Scientist: The target is the phenylacetic acid degradation protein PaaJ: MTDTQSNQPALAQIWEWLDAVPDPEIPVISLVDLGIVRNVEWGDDRLIVTLTPTYSGCPATSVIRLDVETALAAHGIERVEIKTQIAPPWTTDWLSDKGRARLEEYGIAPPSPAGGPDHCPRCGSPDVTRVSQFGSTPCKAHWRCTSCLEPFDYFKCI

The starting design is a nanobody: QWQLVESGGGLVQAGGSLRLSCTASGFTGIIRIMGWYRQTAGNEREWVALIDDDGVAEYADSVKGRFTISRDNAKNTVYLQMNSLKPEDTAVYYCTAKVEFSFGLTARYWGQGTPVTVSS

Structure prediction before any mutation:
Amino acid sequence: MTDTQSNQPALAQIWEWLDAVPDPEIPVISLVDLGIVRNVEWGDDRLIVTLTPTYSGCPATSVIRLDVETALAAHGIERVEIKTQIAPPWTTDWLSDKGRARLEEYGIAPPSPAGGPDHCPRCGSPDVTRVSQFGSTPCKAHWRCTSCLEPFDYFKCI
Amino acid sequence: QWQLVESGGGLVQAGGSLRLSCTASGFTGIIRIMGWYRQTAGNEREWVALIDDDGVAEYADSVKGRFTISRDNAKNTVYLQMNSLKPEDTAVYYCTAKVEFSFGLTARYWGQGTPVTVSS
């Protein structure tokens, strides 16, 4: 039997296989598109896959590791080392364009950087400023659009 | 598959009371906020009451003092006690839930709605 090809698939192929692995919390998006897979490289005798941990804790992280190992084994990659990248922490900048589109399609919003509104609810302008951290209740904050000059309440708990 | 199942709507005379309930199931994230919006024909849904997972409640001005929202986290159920009902409260009442996933990702979900009619 003659082997005319390498037994190490190209990294691009491995990224494609990992892109078929859904996130267990949000199955409409892959681990690649969500930015959980940070790096893939060949070591001496094993594939090295680097993942970022999730905020949801150990059970979700264990499921992700198992799903990655299972997907790679189904494609004949039996020796896999999974590394965890604790720093830097996950950021929305790691979402792929495809991942952002999938999240938007399914009504899933990324976190707001300041925990506040991105746009005025009346005119849609991004030029908004916080007037008070607390409105009439702890779940509200007073904001103002600097374009249309209208005040509005923002529900911090939503 | 997630569900929000409302009940308790119906026909009531002005001055009467109704109690709506909504049970959430099948969500993979944490249900941070539950509550109620309502909608009359030809209008957008309007906020009625919301309650967070710590039991902190918020009310629209039009229902303060008449409506009370409460939540049973063990049952993933939110209740809306509606007292001193007025014909203006006639609407379809929608349960809503805001769910938080890992990384601070969030989504808002809606029930199918339960009609409330308040006759004069």

How does it sit, numbering each chain sequentially?

Colleague: Mostly through CDR3. Binder Phe101, Phe103, Leu105 and Ala107 meet a largely hydrophobic surface, Ser102 and CDR1's Thr28 hydrogen-bond to target Glu25, and binder Thr106 pairs backbones with target Ala109. All structures and binding changes here are computed, not measured.

Scientist: Binder Phe103 touches target Leu34, Ile36, Thr54 and Trp90, while Thr106 holds target Ala109. Does F103L + T106S give better affinity than the start?

Colleague: No, poorer predicted affinity, with no reliable placement. Leucine may underfill the ring's site, but either swap could be responsible.

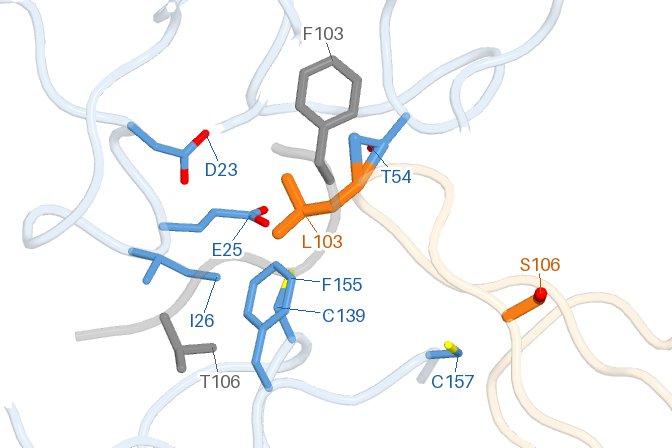
F103L + T106S near target Glu25, Ile26 and Thr54, with old side chains gray, new ones orange and target residues blue. Each close-up shows one of several predicted models, with close polar atoms joined by dashes; the description keeps to bonds found in a majority of the models.

Scientist: Tell me what T106K, at that backbone pairing, does to affinity.

Colleague: Lowers it, in the prediction, and the pose is uncertain. Lysine has the same backbone, so that bond alone doesn't explain it.

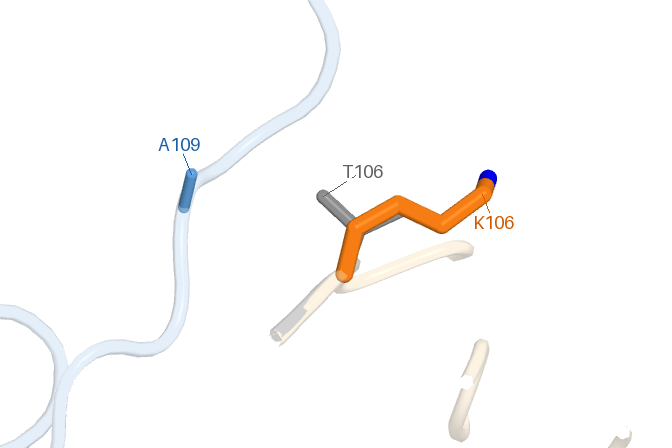
T106K laid onto the earlier pose, beside target Ala109.

Scientist: Binder Leu105 touches target Ile26 and Pro110. Is the effect of L105F positive, negative or null?

Colleague: About null for predicted affinity, so it isn't kept. The ring also reaches target Leu34, Trp90, Leu95, Leu103, Ile108 and Pro111. However, the binder shifts and its Phe103 loses target Leu34, perhaps offsetting that packing.

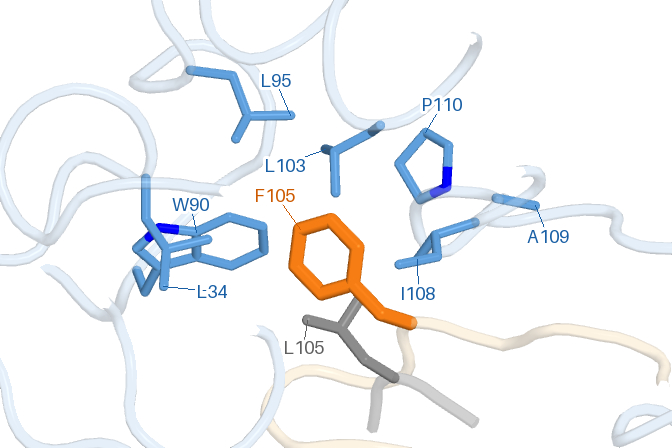
L105F among target Leu34, Trp90, Leu95 and Leu103.

Scientist: Does binding get worse or better with I33T + K98D + L105F? Binder Ile33 in CDR1 and Lys98 in CDR3 have no steady target contacts.

Colleague: Worse, the prediction suggests, with no clear docking. Since L105F alone is neutral, the added swaps are the likelier cause.

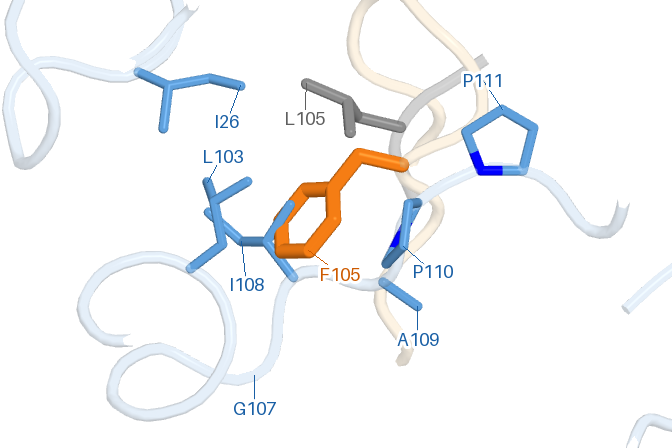
L105F laid onto the earlier pose, near target Ile26 and Pro110.

Scientist: Binder Ser102 bonds to target Glu25, while Phe103 and Leu105 cover the hydrophobic patch. Does S102T + F103R + L105G improve affinity?

Colleague: No, modelled affinity is poorer and the placement unclear. Putting charge into a greasy site while removing leucine's packing could be costly, though no swap is isolated.

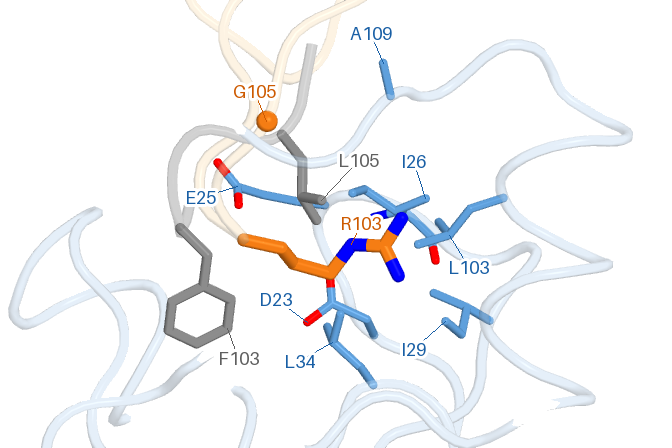
F103R + L105G laid onto the earlier pose, near target Glu25, Ile26 and Leu34.

Scientist: Binder Phe101 rests against target Glu25 and Ile26. What does F101H do to affinity?

Colleague: It lowers predicted affinity, leaving no dependable pose. The more polar histidine probably suits target Ile26 less well.

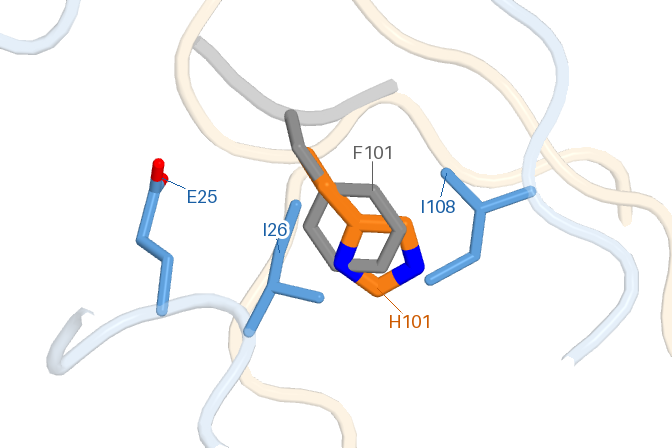
F101H laid onto the earlier pose, near target Glu25, Ile26 and Ile108.

Scientist: Binder Tyr59, in CDR2, has no steady target contact. Is Y59N positive, negative or null?

Colleague: Negative, as computed, and the docking is unresolved. The contacts don't explain this loss.

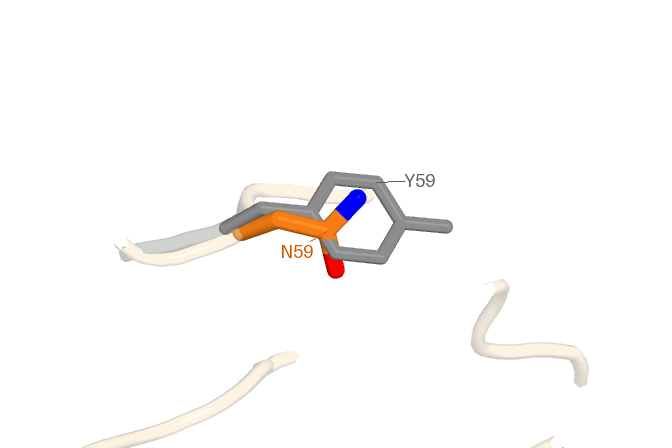
Y59N laid onto the earlier pose, with no target residue close enough to draw.

Scientist: Is binding worse or better with K98W + F103L, replacing the binder's unengaged lysine and its ring against target Trp90?

Colleague: Expected to be worse, with no convincing pose. Both designs containing F103L lose ground, hinting that the ring matters, but neither isolates it.

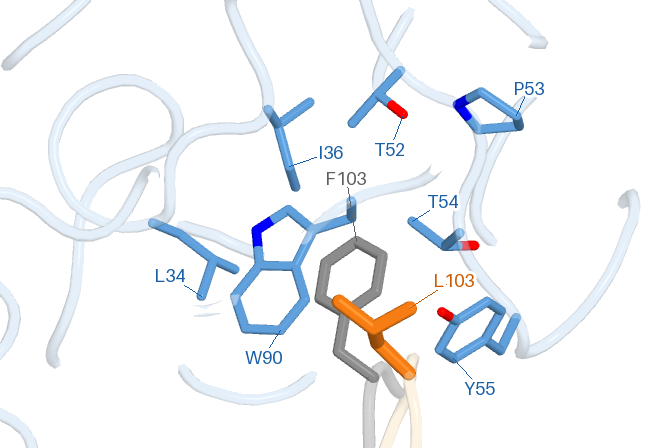
F103L laid onto the earlier pose, among target Leu34, Ile36, Thr54 and Trp90.

Scientist: Does Y59D + T106V improve affinity? It changes the binder's noncontacting tyrosine and the threonine paired with target Ala109.

Colleague: No, predicted affinity is poorer and the arrangement doubtful. Valine keeps threonine's shape without its hydroxyl, but losing the tyrosine could also account for this.

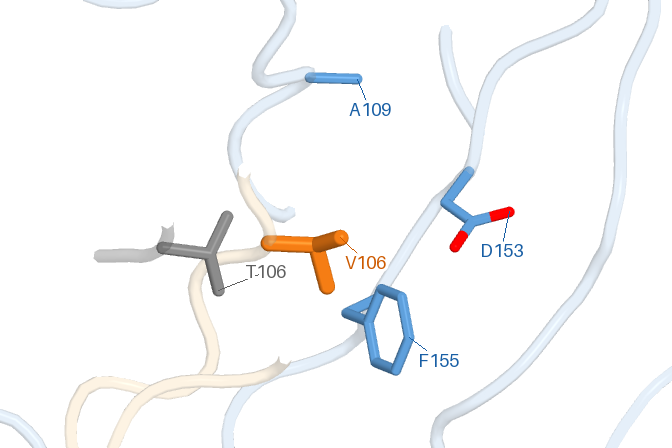
T106V near target Ala109, Asp153 and Phe155.

Scientist: Tell me what T106D alone does, opposite target Ala109.

Colleague: It lowers computed affinity, with no settled placement. Both charges fare worse here, suggesting that threonine's small, neutral, branched side chain suits the position.

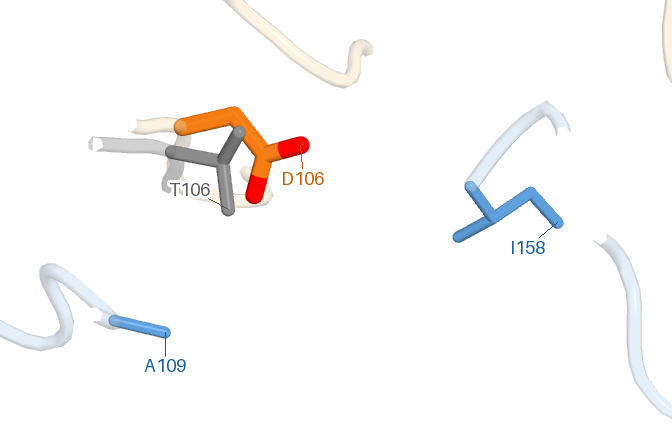
T106D laid onto the earlier pose, near target Ala109 and Ile158.

Scientist: Binder Ala107 touches target Ile108. Changing it with those same two positions, is Y59W + T106I + A107T positive, negative or null?

Colleague: Negative in the prediction, without a trustworthy pose. Extra bulk might disturb the backbone pairing, but the swaps can't be separated.

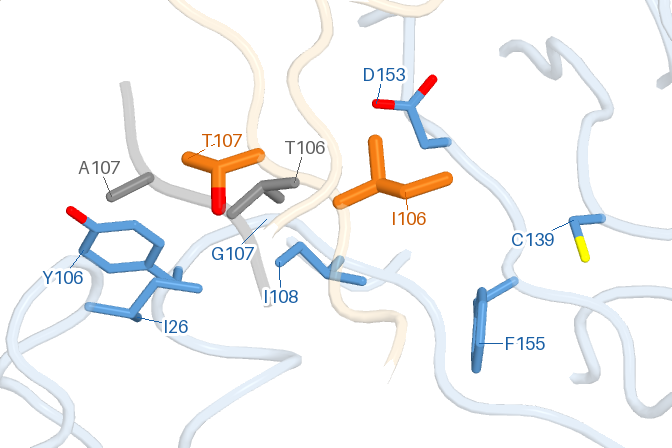
T106I + A107T near target Gly107, Ile108 and Phe155.

Scientist: Binder Asp52 and Val56, in CDR2, have no steady target contacts. Does binding get worse or better with D52L + V56D?

Colleague: Better, by prediction, so this replaces the start as the best design so far. Binder Leu52 only grazes target Lys140, and Asp56 has no regular partner, so the contacts leave the gain unexplained.

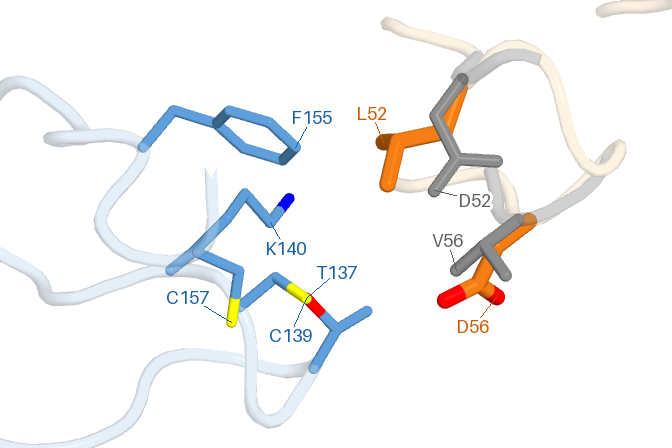
D52L + V56D near target Thr137, Cys139 and Lys140.

Scientist: Binder Ser102 bonds to target Glu25 and now touches Thr54 too. Does S102H give better affinity than the best design so far?

Colleague: Yes, better predicted affinity, and it is kept. His102 retains the backbone bond to target Glu25, hydrogen-bonds to Asp23, and lies against both and Thr54. The pose shifts, bringing binder Phe103 against target Pro53. Histidine's longer reach and hydrogen-bonding ring plausibly suit this acidic loop.

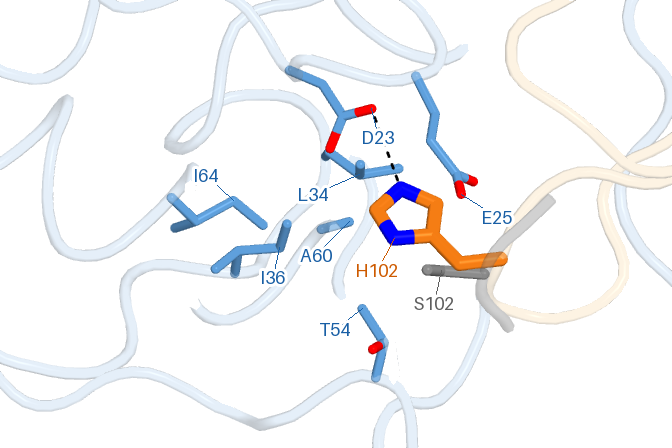
S102H near target Asp23, Glu25 and Thr54.

Scientist: Binder Glu100 has no steady partner, while His102 holds that acidic loop. What does E100W + H102S do to affinity?

Colleague: Lowers it sharply, as modelled, and the placement becomes unreliable. Giving up the bond to target Asp23 probably contributes; tryptophan's share is unknown.

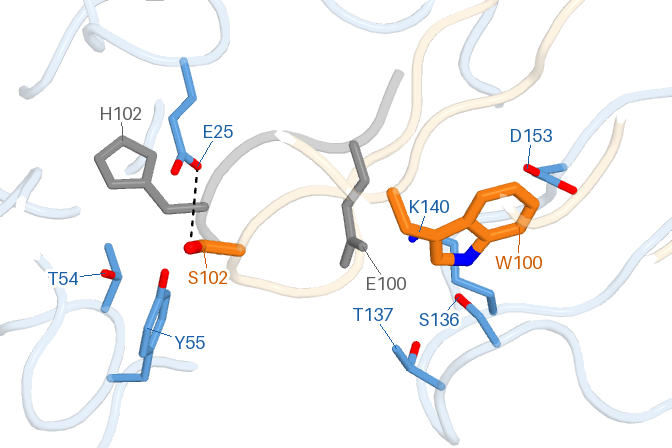
E100W + H102S near target Glu25, Thr54 and Lys140.

Scientist: Binder Asp56 now touches target Ser136, binder Glu58 has no steady contact, and Phe101 still meets target Glu25 and Ile26. Is D56V + E58N + F101H positive, negative or null?

Colleague: Strongly negative for predicted binding, with no clear pose. F101H already hurts alone, though the CDR2 swaps may add to the loss.

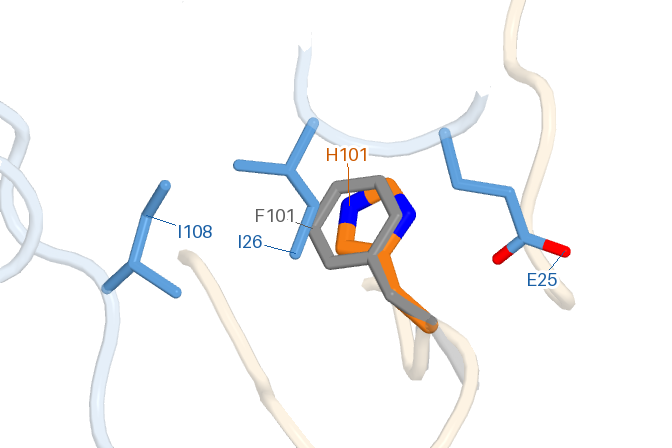
F101H beside target Glu25, Ile26 and Ile108.

Scientist: Is binding worse or better with A107D, where the binder's alanine meets target Ile108?

Colleague: Far worse in the prediction, and the docking is uncertain. A carboxylate against isoleucine would likely shed water without gaining a polar partner.

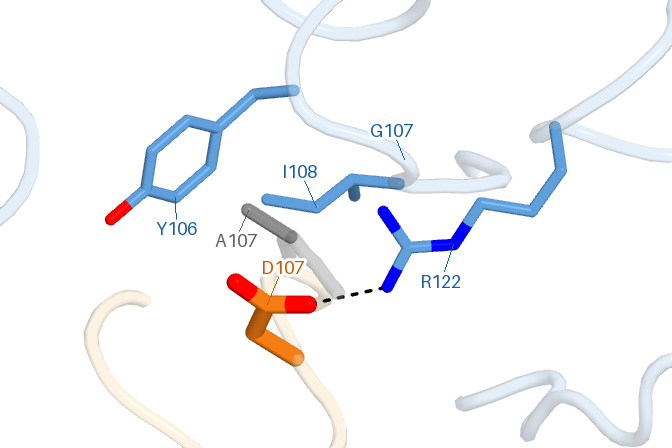
A107D near target Tyr106, Gly107 and Ile108.

Scientist: Does F101G, removing the binder's ring beside target Glu25 and Ile26, improve affinity?

Colleague: No, computed affinity is far poorer, with no secure placement. Glycine offers no side-chain packing and may loosen the loop. Together with F101H, this suggests a preference for a large nonpolar group.

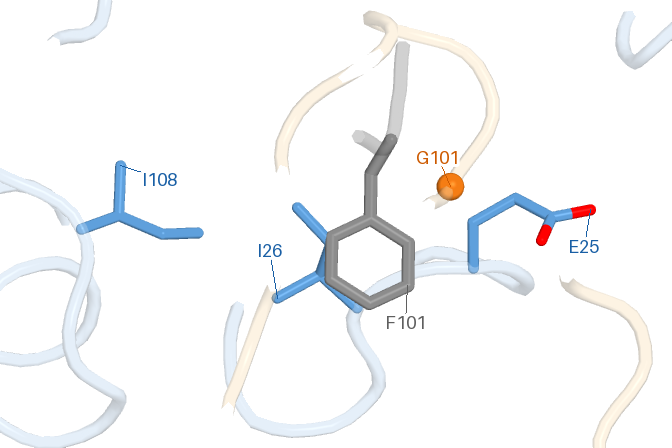
F101G beside target Glu25, Ile26 and Ile108.

Scientist: In the binder, Lys98 lacks a steady partner, Leu105 touches target Ile26, Ile108 and Pro110, and Arg108 brushes target Gly107. Tell me what K98S + L105F + R108F does to affinity.

Colleague: Raises it, as predicted, and the swaps are kept. Ser98 hydrogen-bonds to target Asp153 and touches Phe155. Phe105 reaches the pocket lined by target Leu34, Trp90, Leu95 and Leu103, while Phe108 lies against target His142 and Pro151. The binder shifts, bringing framework Tyr37 onto that same pair and Glu44 onto target Leu149. The broader interface may explain the gain, but no single swap earns the credit, and L105F alone is neutral in the starting design.

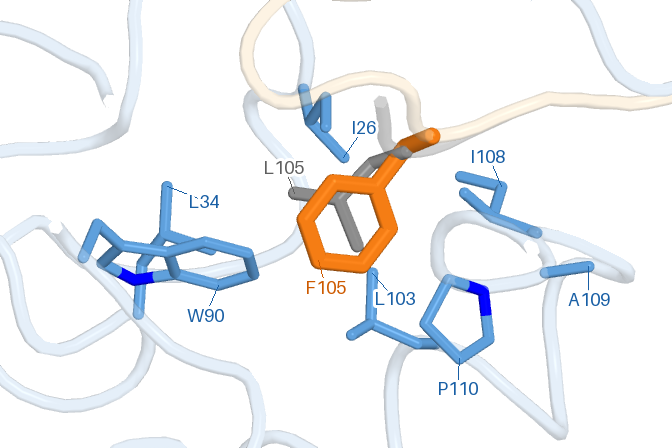
L105F among target Ile26, Leu34, Trp90 and Leu103.

Scientist: Which design is best overall?

Colleague: The one carrying D52L + V56D + K98S + S102H + L105F + R108F: QWQLVESGGGLVQAGGSLRLSCTASGFTGIIRIMGWYRQTAGNEREWVALILDDGDAEYADSVKGRFTISRDNAKNTVYLQMNSLKPEDTAVYYCTASVEFHFGFTAFYWGQGTPVTVSS

Its predicted binding is far better than the start's, with moderate confidence in the interface.

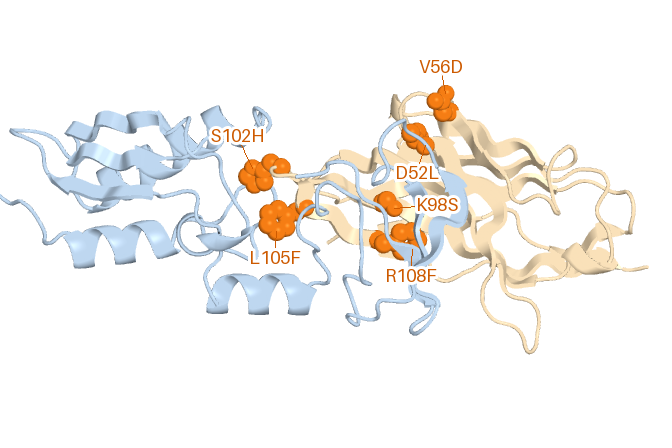
The whole final complex, with the target pale blue, the binder pale orange and side chains changed from the start as orange spheres.

Scientist: So what does this target want from a binder?

Colleague: The predictions favor a CDR3 with nonpolar rings at 101, 103 and 105, covering the target's hydrophobic surface around Ile26, Leu34, Trp90 and Ile108. Beside that core, they favor histidine at binder 102 for target Asp23 and Glu25, threonine at 106 pairing with target Ala109, and alanine at 107 against target Ile108.

They also favor a wider footprint, though the evidence comes from combined swaps. A small polar serine at binder 98 meets target Asp153, an aromatic ring at 108 meets target His142 and Pro151, and leucine at 52 ends up against target Phe134.

They disfavor charge at binder 106 or 107, a smaller or more polar residue at 101 and, less certainly, replacing Phe103. Binder Tyr59 is also worth keeping: it makes no steady target contact, yet every design replacing it is predicted to bind worse.